Mutating a nanobody against a lactoylglutathione lyase family enzyme

The target is a catechol 2,3-dioxygenase-like lactoylglutathione lyase family enzyme from Actinomycetota.

Target sequence: MNVTHVGLPVRDAERSVAFYASHFGFDPATATTHDDGTVIVRNRDAFDLALHPDAGVAAPLHPFLHVGFRLTDADAVRAVLADLRAAGAEIVEEWDEPGYVALKCADPDGHRVEVYWEP

Starting nanobody, numbered sequentially along the chain: EVQLVESGGGLVQAGGSLRLSCAASGFIFSRSAMYWYRQAPGKQRVVVASITAQGGTDYSNSVKGRFTISRDNAKNTVYLQMNSLKPEDTAVYYCARIKKQGRDGSLHWGQGTQVTVSS

Backbone model:
């Protein structure tokens, strides 16, 4: 059994597609809209992000809840961080240490996304 | 080594105010999110406020509108202004930082400061 998708409640699915396409390798050309307004977008590994529109959504406070992207190169993480900063994304926190280079950002609805490297 | 030292707790009448401080050292404070947790007698430690490296704040429903988290990066200090205190706010208050995001769930903790709210 493989994990094949994650569902996120979002205030604006088009905004979320743009964010994840610009920074996390999701292909907006794969976006499909379903009967309940959910938009599903896919990355190159055939992993689905299901974005469910809900105007009342609030991201959880709990600091452990996140989605993580592992990169194979610490400098690739630093480049994503620079890209997110230049785009004006909210950087929640960052680490740049021997054996751990990472960022955590907030998506447009406050959902936490980590990008990290570790050996 | 990471150190987090809370201060400012005490005994206060219901409806009163307190300001907690957490002095931080041993990490790059300006790059870290900071959290306030509390532990009421016989209860689990729970997060009540967060502040991102860029100053974004969030609160639990139980304290929203009454508590304000803030930070001073020049002093490596995070604050919790607690207004309109209620007896149910009685707890040991801890500041915290995520040591490493992801799978192992590690946090750095202070030793805590007691807040007691009398009827």
């Amino acid at each position: 059994m493989n994990v094949t998708h994650v569902g996120l409640p979002v205030r604006d699915a088009e905004r979320s597609v743009a964010f994840y396409a610009s920074h996390f390798g999701f292909d907006p050309a794969t976006a499909t809209t379903h009967d309940d307004g959910t938009v599903i977008v896919r990355n190159r590994d055939a992993f689905d992000l299901a974005l469910h529109p809900d105007a009342g959504v609030a991201a959880p406070l709990h600091p452990f809840l996140h989605v993580g992207f592992r990169l194979t190169d610490a400098d690739a993480v630093r480049a994503v961080l620079a890209d997110l900063r230049a785009a004006g994304a909210e950087i929640v926190e960052e680490w740049d240490e021997p054996g751990y280079v990472a960022l955590k950002c907030a998506d447009p609805d406050g959902h936490r996304v980590e990008v990290y490297w570790e050996p | 080594e990471v150190q987090l030292v809370e201060s400012g707790g005490g005994l206060v009448q219901a409806g009163g105010s307190l300001r907690l401080s957490c002095a931080a050292s041993g990490f790059i404070f300006s790059r870290s999110a900071m959290y306030w947790y509390r532990q009421a007698p016989g209860k689990q430690r729970v997060v009540v406020a967060s502040i991102t490296a860029q100053g974004g704040t969030d609160y639990s429903n139980s304290v929203k509108g009454r508590f304000t988290i803030s930070r001073d990066n020049a002093k490596n200090t995070v604050y919790l202004q607690m207004n309109s205190l209620k007896p149910e706010d009685t707890a040991v208050y801890y500041c915290a930082r995520i040591k490493k995001q992801g799978r192992d769930g590690s946090l750095h903790w202070g030793q805590g400061t007691q807040v007691t709210v009398s009827s």

All structures and binding changes described here are computational predictions, and none has been checked by measurement.

The first mutant combines T52V and A53S in CDR2 with K100N and G102K in CDR3, and it ranks lower than the starting design. Val52 still rests on target Glu90 and Val92 but lacks the hydroxyl that bonded to Glu90, and Asn100 gives up a salt bridge to target Glu118. These losses may outweigh the new polar contacts of Ser53 and Lys102, though no single mutation can be blamed.

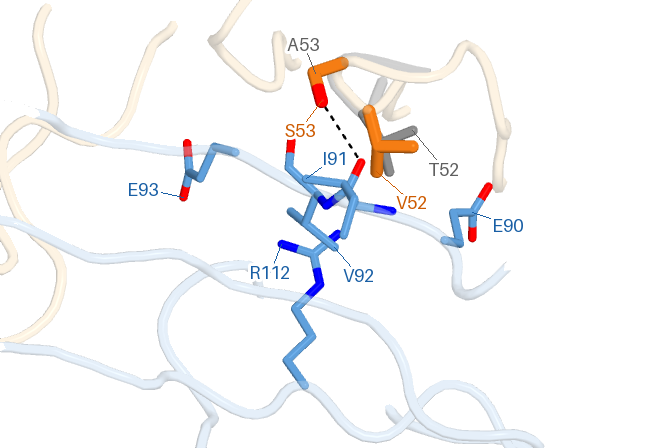
T52V and A53S near target Glu90, Ile91 and Val92, with old side chains gray, new ones orange and target residues blue. Here and below, any dashes link polar atoms that lie close in one sampled model; the text counts only contacts that most of the models share.

I98R, in CDR3, is predicted to weaken binding greatly. Ile98 lies against target Pro63 and Trp95, whereas arginine leaves Pro63 and brings a positive charge close to target Lys104. The binder also loses its packing on target Leu61. Repulsion at a largely nonpolar site is a likely cause.

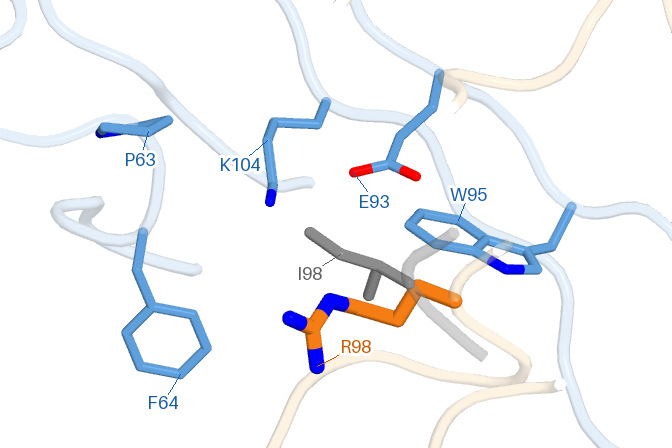
I98R with target Pro63, Phe64, Trp95 and Lys104.

A mutant spanning all three CDRs, with R31K, T52I, Q54Y and R103M, ranks far lower. The original residues make salt bridges to target Glu94 and Glu118 and hydrogen bonds to target Glu90 and Ile91. The mutant cannot be placed reliably on the target, so its contacts offer no explanation.

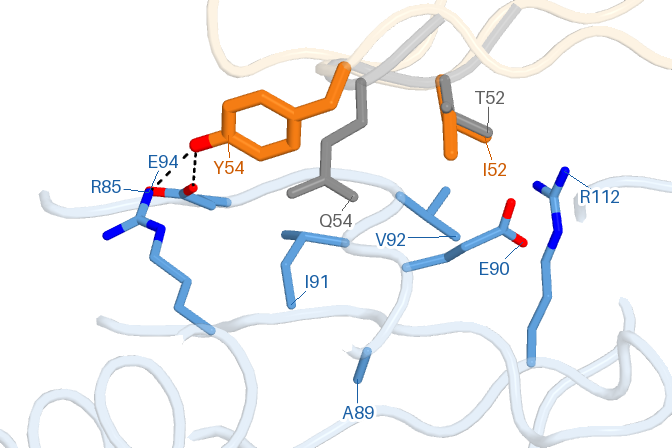
T52I and Q54Y with target Glu90, Ile91 and Val92.

On its own, T52I is predicted to be deleterious. Like valine, isoleucine preserves the packing on target Glu90 and Val92 but cannot donate a hydrogen bond to the Glu90 carboxylate. The two results suggest that the hydroxyl of binder Thr52 matters.

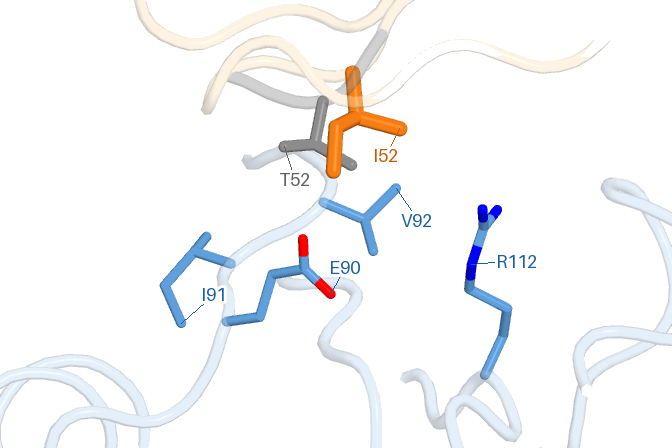
T52I beside target Glu90 and Val92.

Pairing A53D in CDR2 with Q101M in CDR3 is predicted to be severely damaging. Ala53 makes a backbone hydrogen bond with target Val92, and Gln101 bonds to target His66 and Lys104. No dependable model of the mutant complex emerges, so it is only a guess that aspartate suits this acidic stretch of the target poorly.

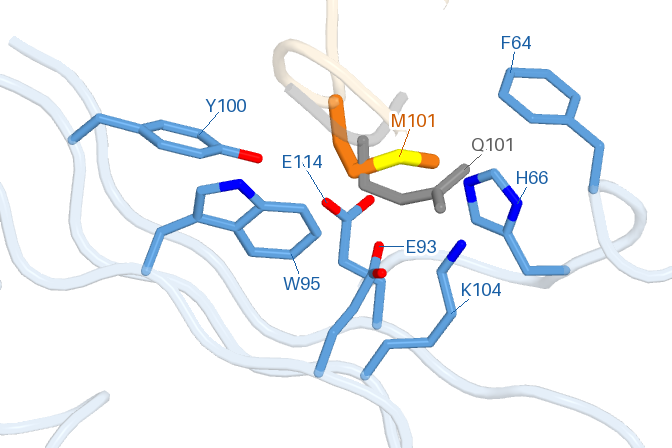
Q101M among target His66, Trp95, Lys104 and Glu114.

R31H, in CDR1, is predicted to be neutral and is not kept. Histidine loses the salt bridge to target Glu94 but retains the packing and the backbone hydrogen bond with that residue. The backbone pairing appears to count for more than the charge.

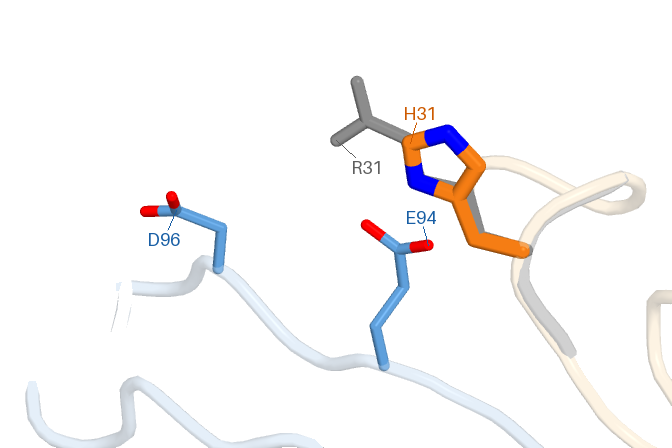
R31H near target Glu94 and Asp96.

With R31N, S32R and A33Y in CDR1 and G102Q in CDR3, the nanobody is predicted to bind far worse. Small Ala33 fits against target Val92 and Glu93, where a tyrosine might crowd the strand. That remains speculation, because the mutant's position on the target is uncertain.

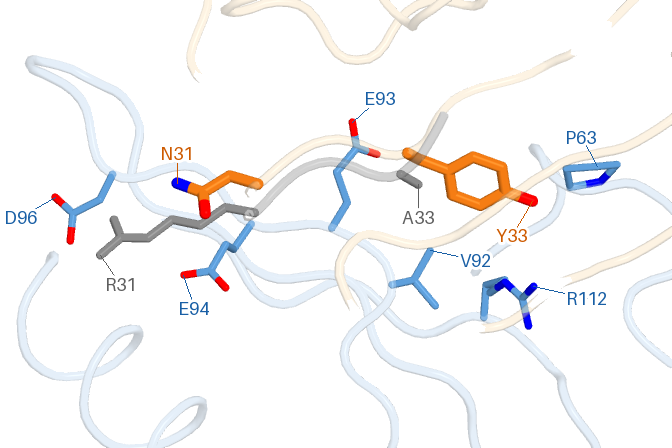
A33Y and R31N with target Val92, Glu93 and Glu94.

The CDR2 mutations G56S and D58E are predicted to be tolerated, without improvement. Ser56 adds a hydrogen bond to target Glu90, while residue 58 moves from target Leu61 to Pro60. Packing lost by binder Ala33, Val47 and Ile98 may cancel the gain. The starting design remains the current lead.

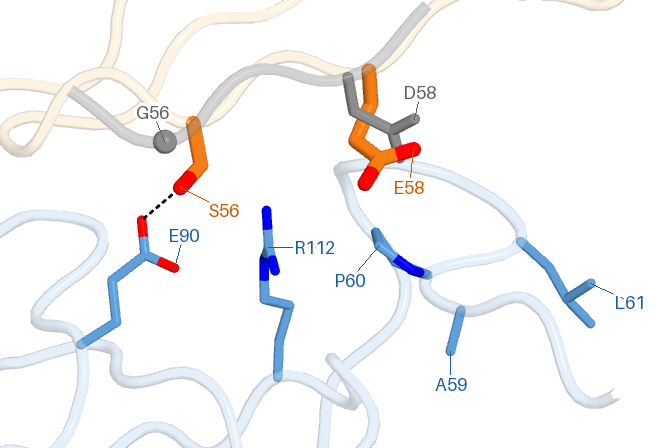
D58E and G56S with target Pro60, Leu61 and Glu90.

Together, I98K and G102L in CDR3 are predicted to weaken binding sharply. Leu102 reaches target Glu114, but Lys98 abandons target Pro63 and Trp95 and sits near target Lys104. Binder Lys100 and Gln101 lose polar contacts too. The resemblance to I98R suggests that positive charge is unwelcome at position 98.

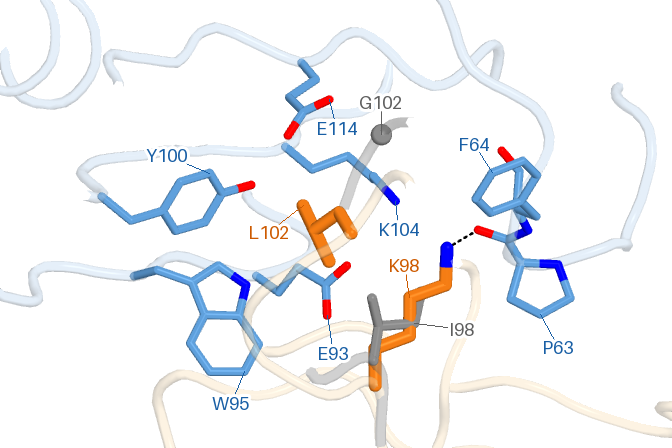
I98K and G102L with target Pro63, Trp95, Lys104 and Glu114.

G102H alone is predicted to strengthen binding. Glycine only grazes the target, whereas histidine packs against target Tyr100, Tyr116 and Glu118 and hydrogen bonds to Glu118. Binder Gln101 also gains a bond to the backbone of target Phe64. A ring that can donate a hydrogen bond plausibly suits this aromatic and acidic patch. This mutant becomes the current lead.

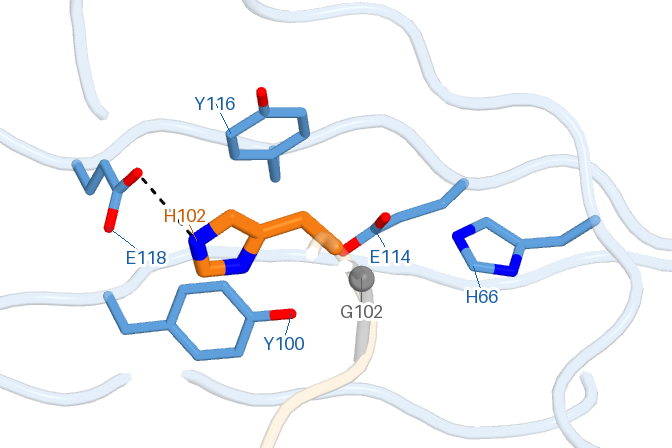
G102H beside target Tyr100, Tyr116 and Glu118.

Adding Y35F, Q54M, D58K and G105Y, spread over the three CDRs, gives a mutant that ranks lower than the current lead. Phe35 stays on target Pro63, and Tyr105 makes little contact. Met54, however, loses the hydrogen bond to the backbone of target Ile91, and Lys58 approaches the like charge of target Arg112. Either could contribute, as could the hydrogen bonds lost by binder Lys99 and Gln101.

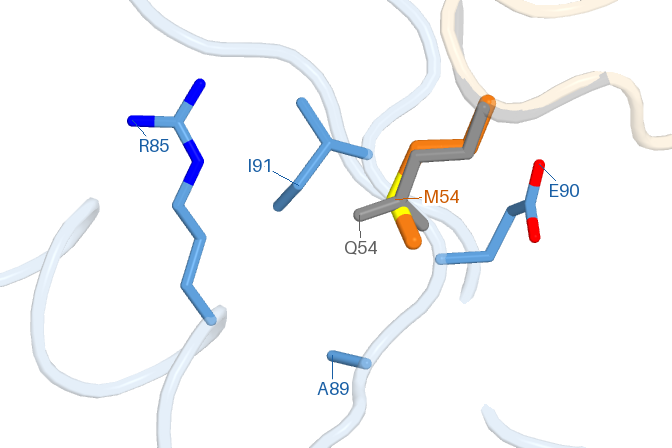
Q54M near target Glu90 and Ile91.

The CDR3 pair Q101D and R103V is predicted to be neutral and is not carried forward. Asp101 drops the bonds to target Phe64, His66 and Lys104, and Val103 drops the salt bridge to target Glu118. New contacts may compensate: binder Tyr35 bonds to target Arg112, and binder Lys100 reaches target Trp95 and Glu97. A well-connected residue is therefore not always essential.

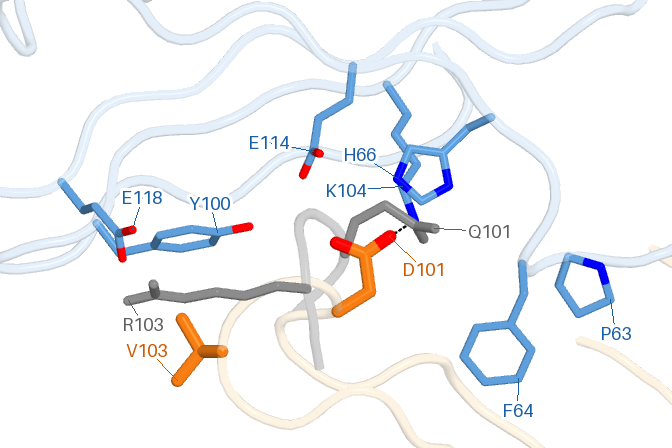
Q101D and R103V with target His66, Lys104 and Glu118.

In CDR2, Q54T with D58A is predicted to be beneficial. Thr54 keeps glutamine's hydrogen bond to target Ile91 and adds one between the backbones, while Ala58 largely withdraws from target Leu61. Binder Ala53 and Ala33 gain backbone bonds to target Ile91 and Val92, respectively. Threonine favors extended conformations and may improve the pairing with this strand, although its effect is not isolated. Both mutations join the current lead.

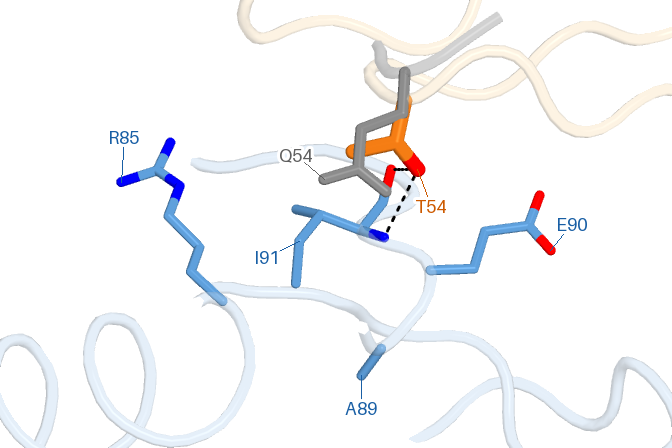
Q54T near target Glu90 and Ile91.

The mutant with S32G and Y35F in CDR1 and R103D and G105A in CDR3 is predicted to bind worse. Positions 32 and 105 stay at the fringe of the interface. Phe35 keeps its contact with target Pro63 but has no hydroxyl for target Arg112, and Asp103 loses the salt bridge to target Glu118. These polar losses are plausible causes.

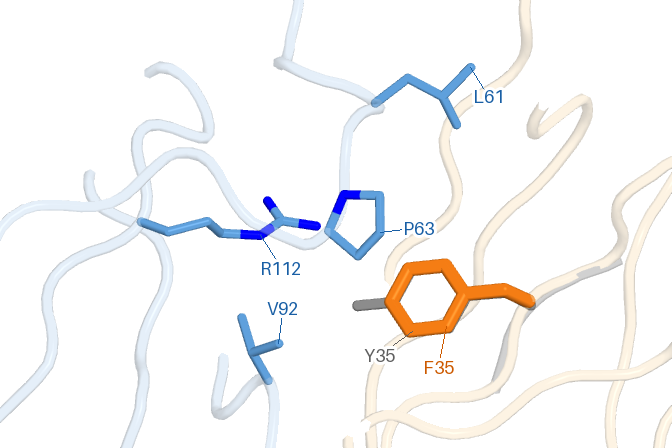
Y35F with target Pro63 and Arg112.

R31N, T54S, A58N and D104R together are predicted to be deleterious. Asn31 loses the salt bridge to target Glu94, but R31H did so without penalty. Ser54 keeps threonine's contacts, Asn58 gains bonds to the target backbone, and Arg104 hardly meets the target. The mutated sites explain little, though binder Lys100 now lies near the like charge of target Lys104 and trades target Glu97 for Glu114.

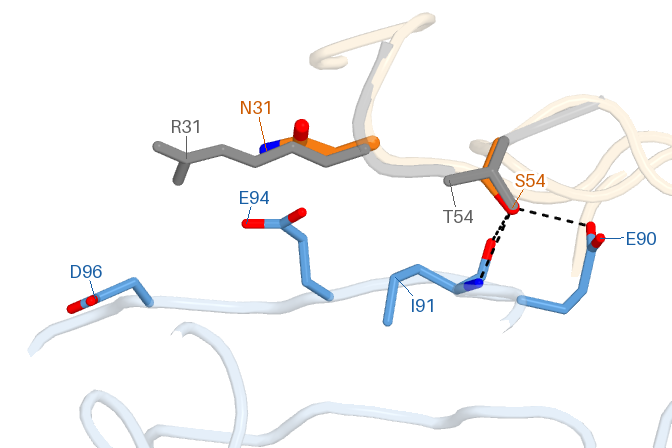
R31N and T54S with target Ile91 and Glu94.

Combining R31K in CDR1, G55S in CDR2, and D104S and G105E in CDR3 is predicted to be advantageous. Lys31 holds the backbone bond to target Glu94 without the salt bridge, and the serines make little or no contact. Where glycine only brushed target Phe64, Glu105 packs against it and forms a salt bridge with target Lys104, apparently outweighing repulsion from target Glu114. All four mutations enter the current lead.

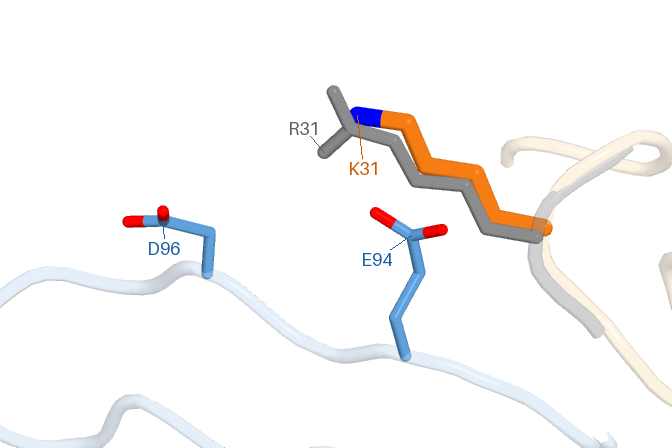
R31K near target Glu94 and Asp96.

The single mutant E105A ranks lower. Alanine still touches target Phe64 but cannot pair with target Lys104, and the contacts just gained by binder Ala33, Tyr35 and Ile98 disappear. This isolates a contribution from Glu105, probably through its salt bridge, and the glutamate stays.

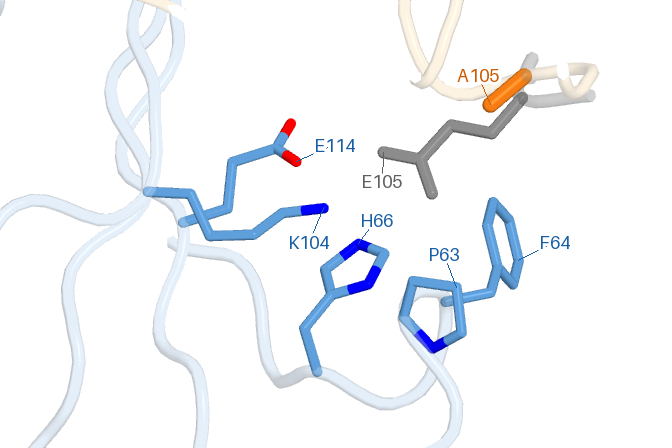
E105A with target Phe64, Lys104 and Glu114.

Y59L, in CDR2, is predicted to leave binding essentially unchanged. Both side chains only skim target Leu61, so there seems to be little to gain or lose. The current lead keeps its tyrosine.

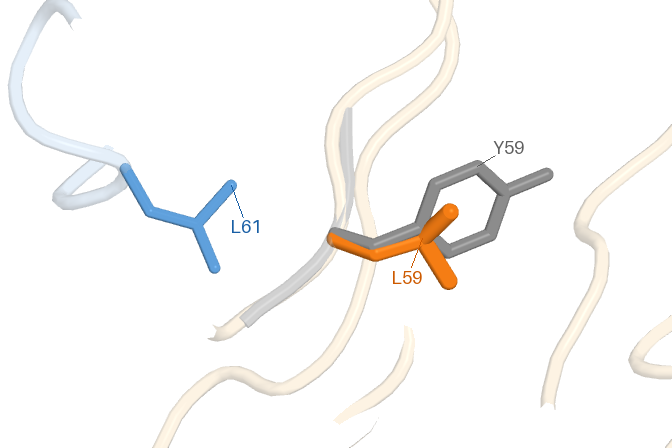
Y59L beside target Leu61.

S50T in CDR2, with I98V, K100L and E105T in CDR3, is predicted to weaken binding. Thr50 gains packing on target Leu61, and Val98 stays on target Pro63 and Phe64. Leu100 leaves target Trp95 and Tyr100 and loses the salt bridge to target Glu114, while Thr105 loses the one to target Lys104. The last loss echoes E105A and may explain part of the decline.

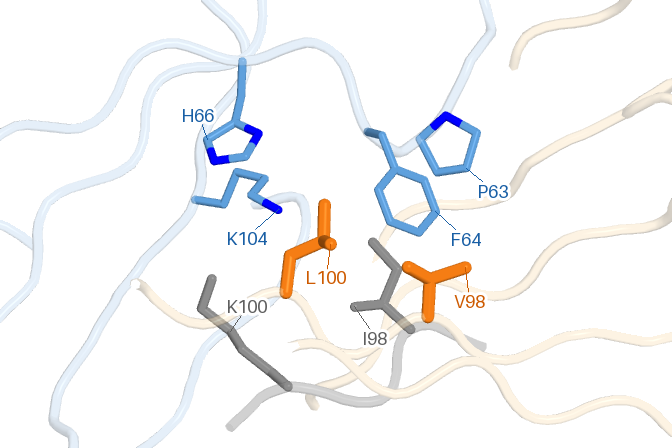
K100L and I98V near target Pro63, Phe64 and His66, with the old binder overlaid on the new pose.

The best design carries R31K, Q54T, G55S, D58A, G102H, D104S and G105E. It ranks far higher than the starting nanobody, and its interface is predicted with confidence.

Final sequence: EVQLVESGGGLVQAGGSLRLSCAASGFIFSKSAMYWYRQAPGKQRVVVASITATSGTAYSNSVKGRFTISRDNAKNTVYLQMNSLKPEDTAVYYCARIKKQHRSESLHWGQGTQVTVSS

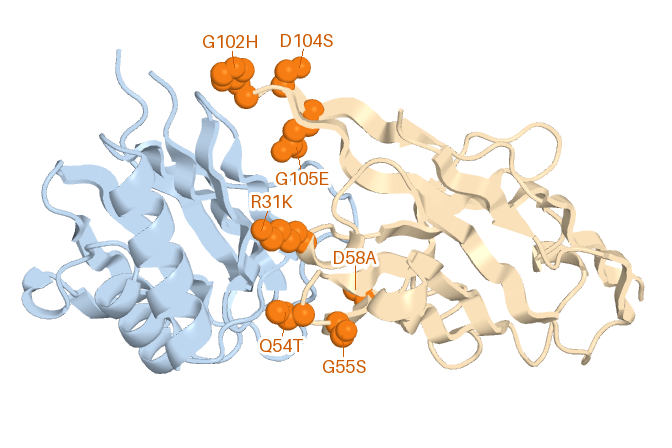
The final complex, with the target pale blue, the binder pale orange and the side chains that differ from the start as orange spheres.

The predictions favor a binder that pairs its backbone with target Ile91 to Glu94 through positions 31, 33, 53 and 54. The favored arrangement has small alanines at 33 and 53, threonine at 54, and the hydroxyl of Thr52 facing target Glu90. Position 31 does not appear to need a salt bridge. Binder Tyr35 offers a ring to target Pro63 and a hydroxyl to target Arg112.

In CDR3, the predictions favor a nonpolar side chain at 98 against target Pro63 and Phe64, histidine at 102 by target Tyr100 and Glu118, and glutamate at 105 opposite target Lys104. Binder Lys100 and Arg103 add salt bridges to target Glu114 and Glu118, though their individual value is less certain. The changes to avoid are positive charge at 98, a purely nonpolar residue at 52 and removal of the acid at 105, and, more tentatively, bulk at 33, an acid at 53 or loss of the hydroxyl at 35.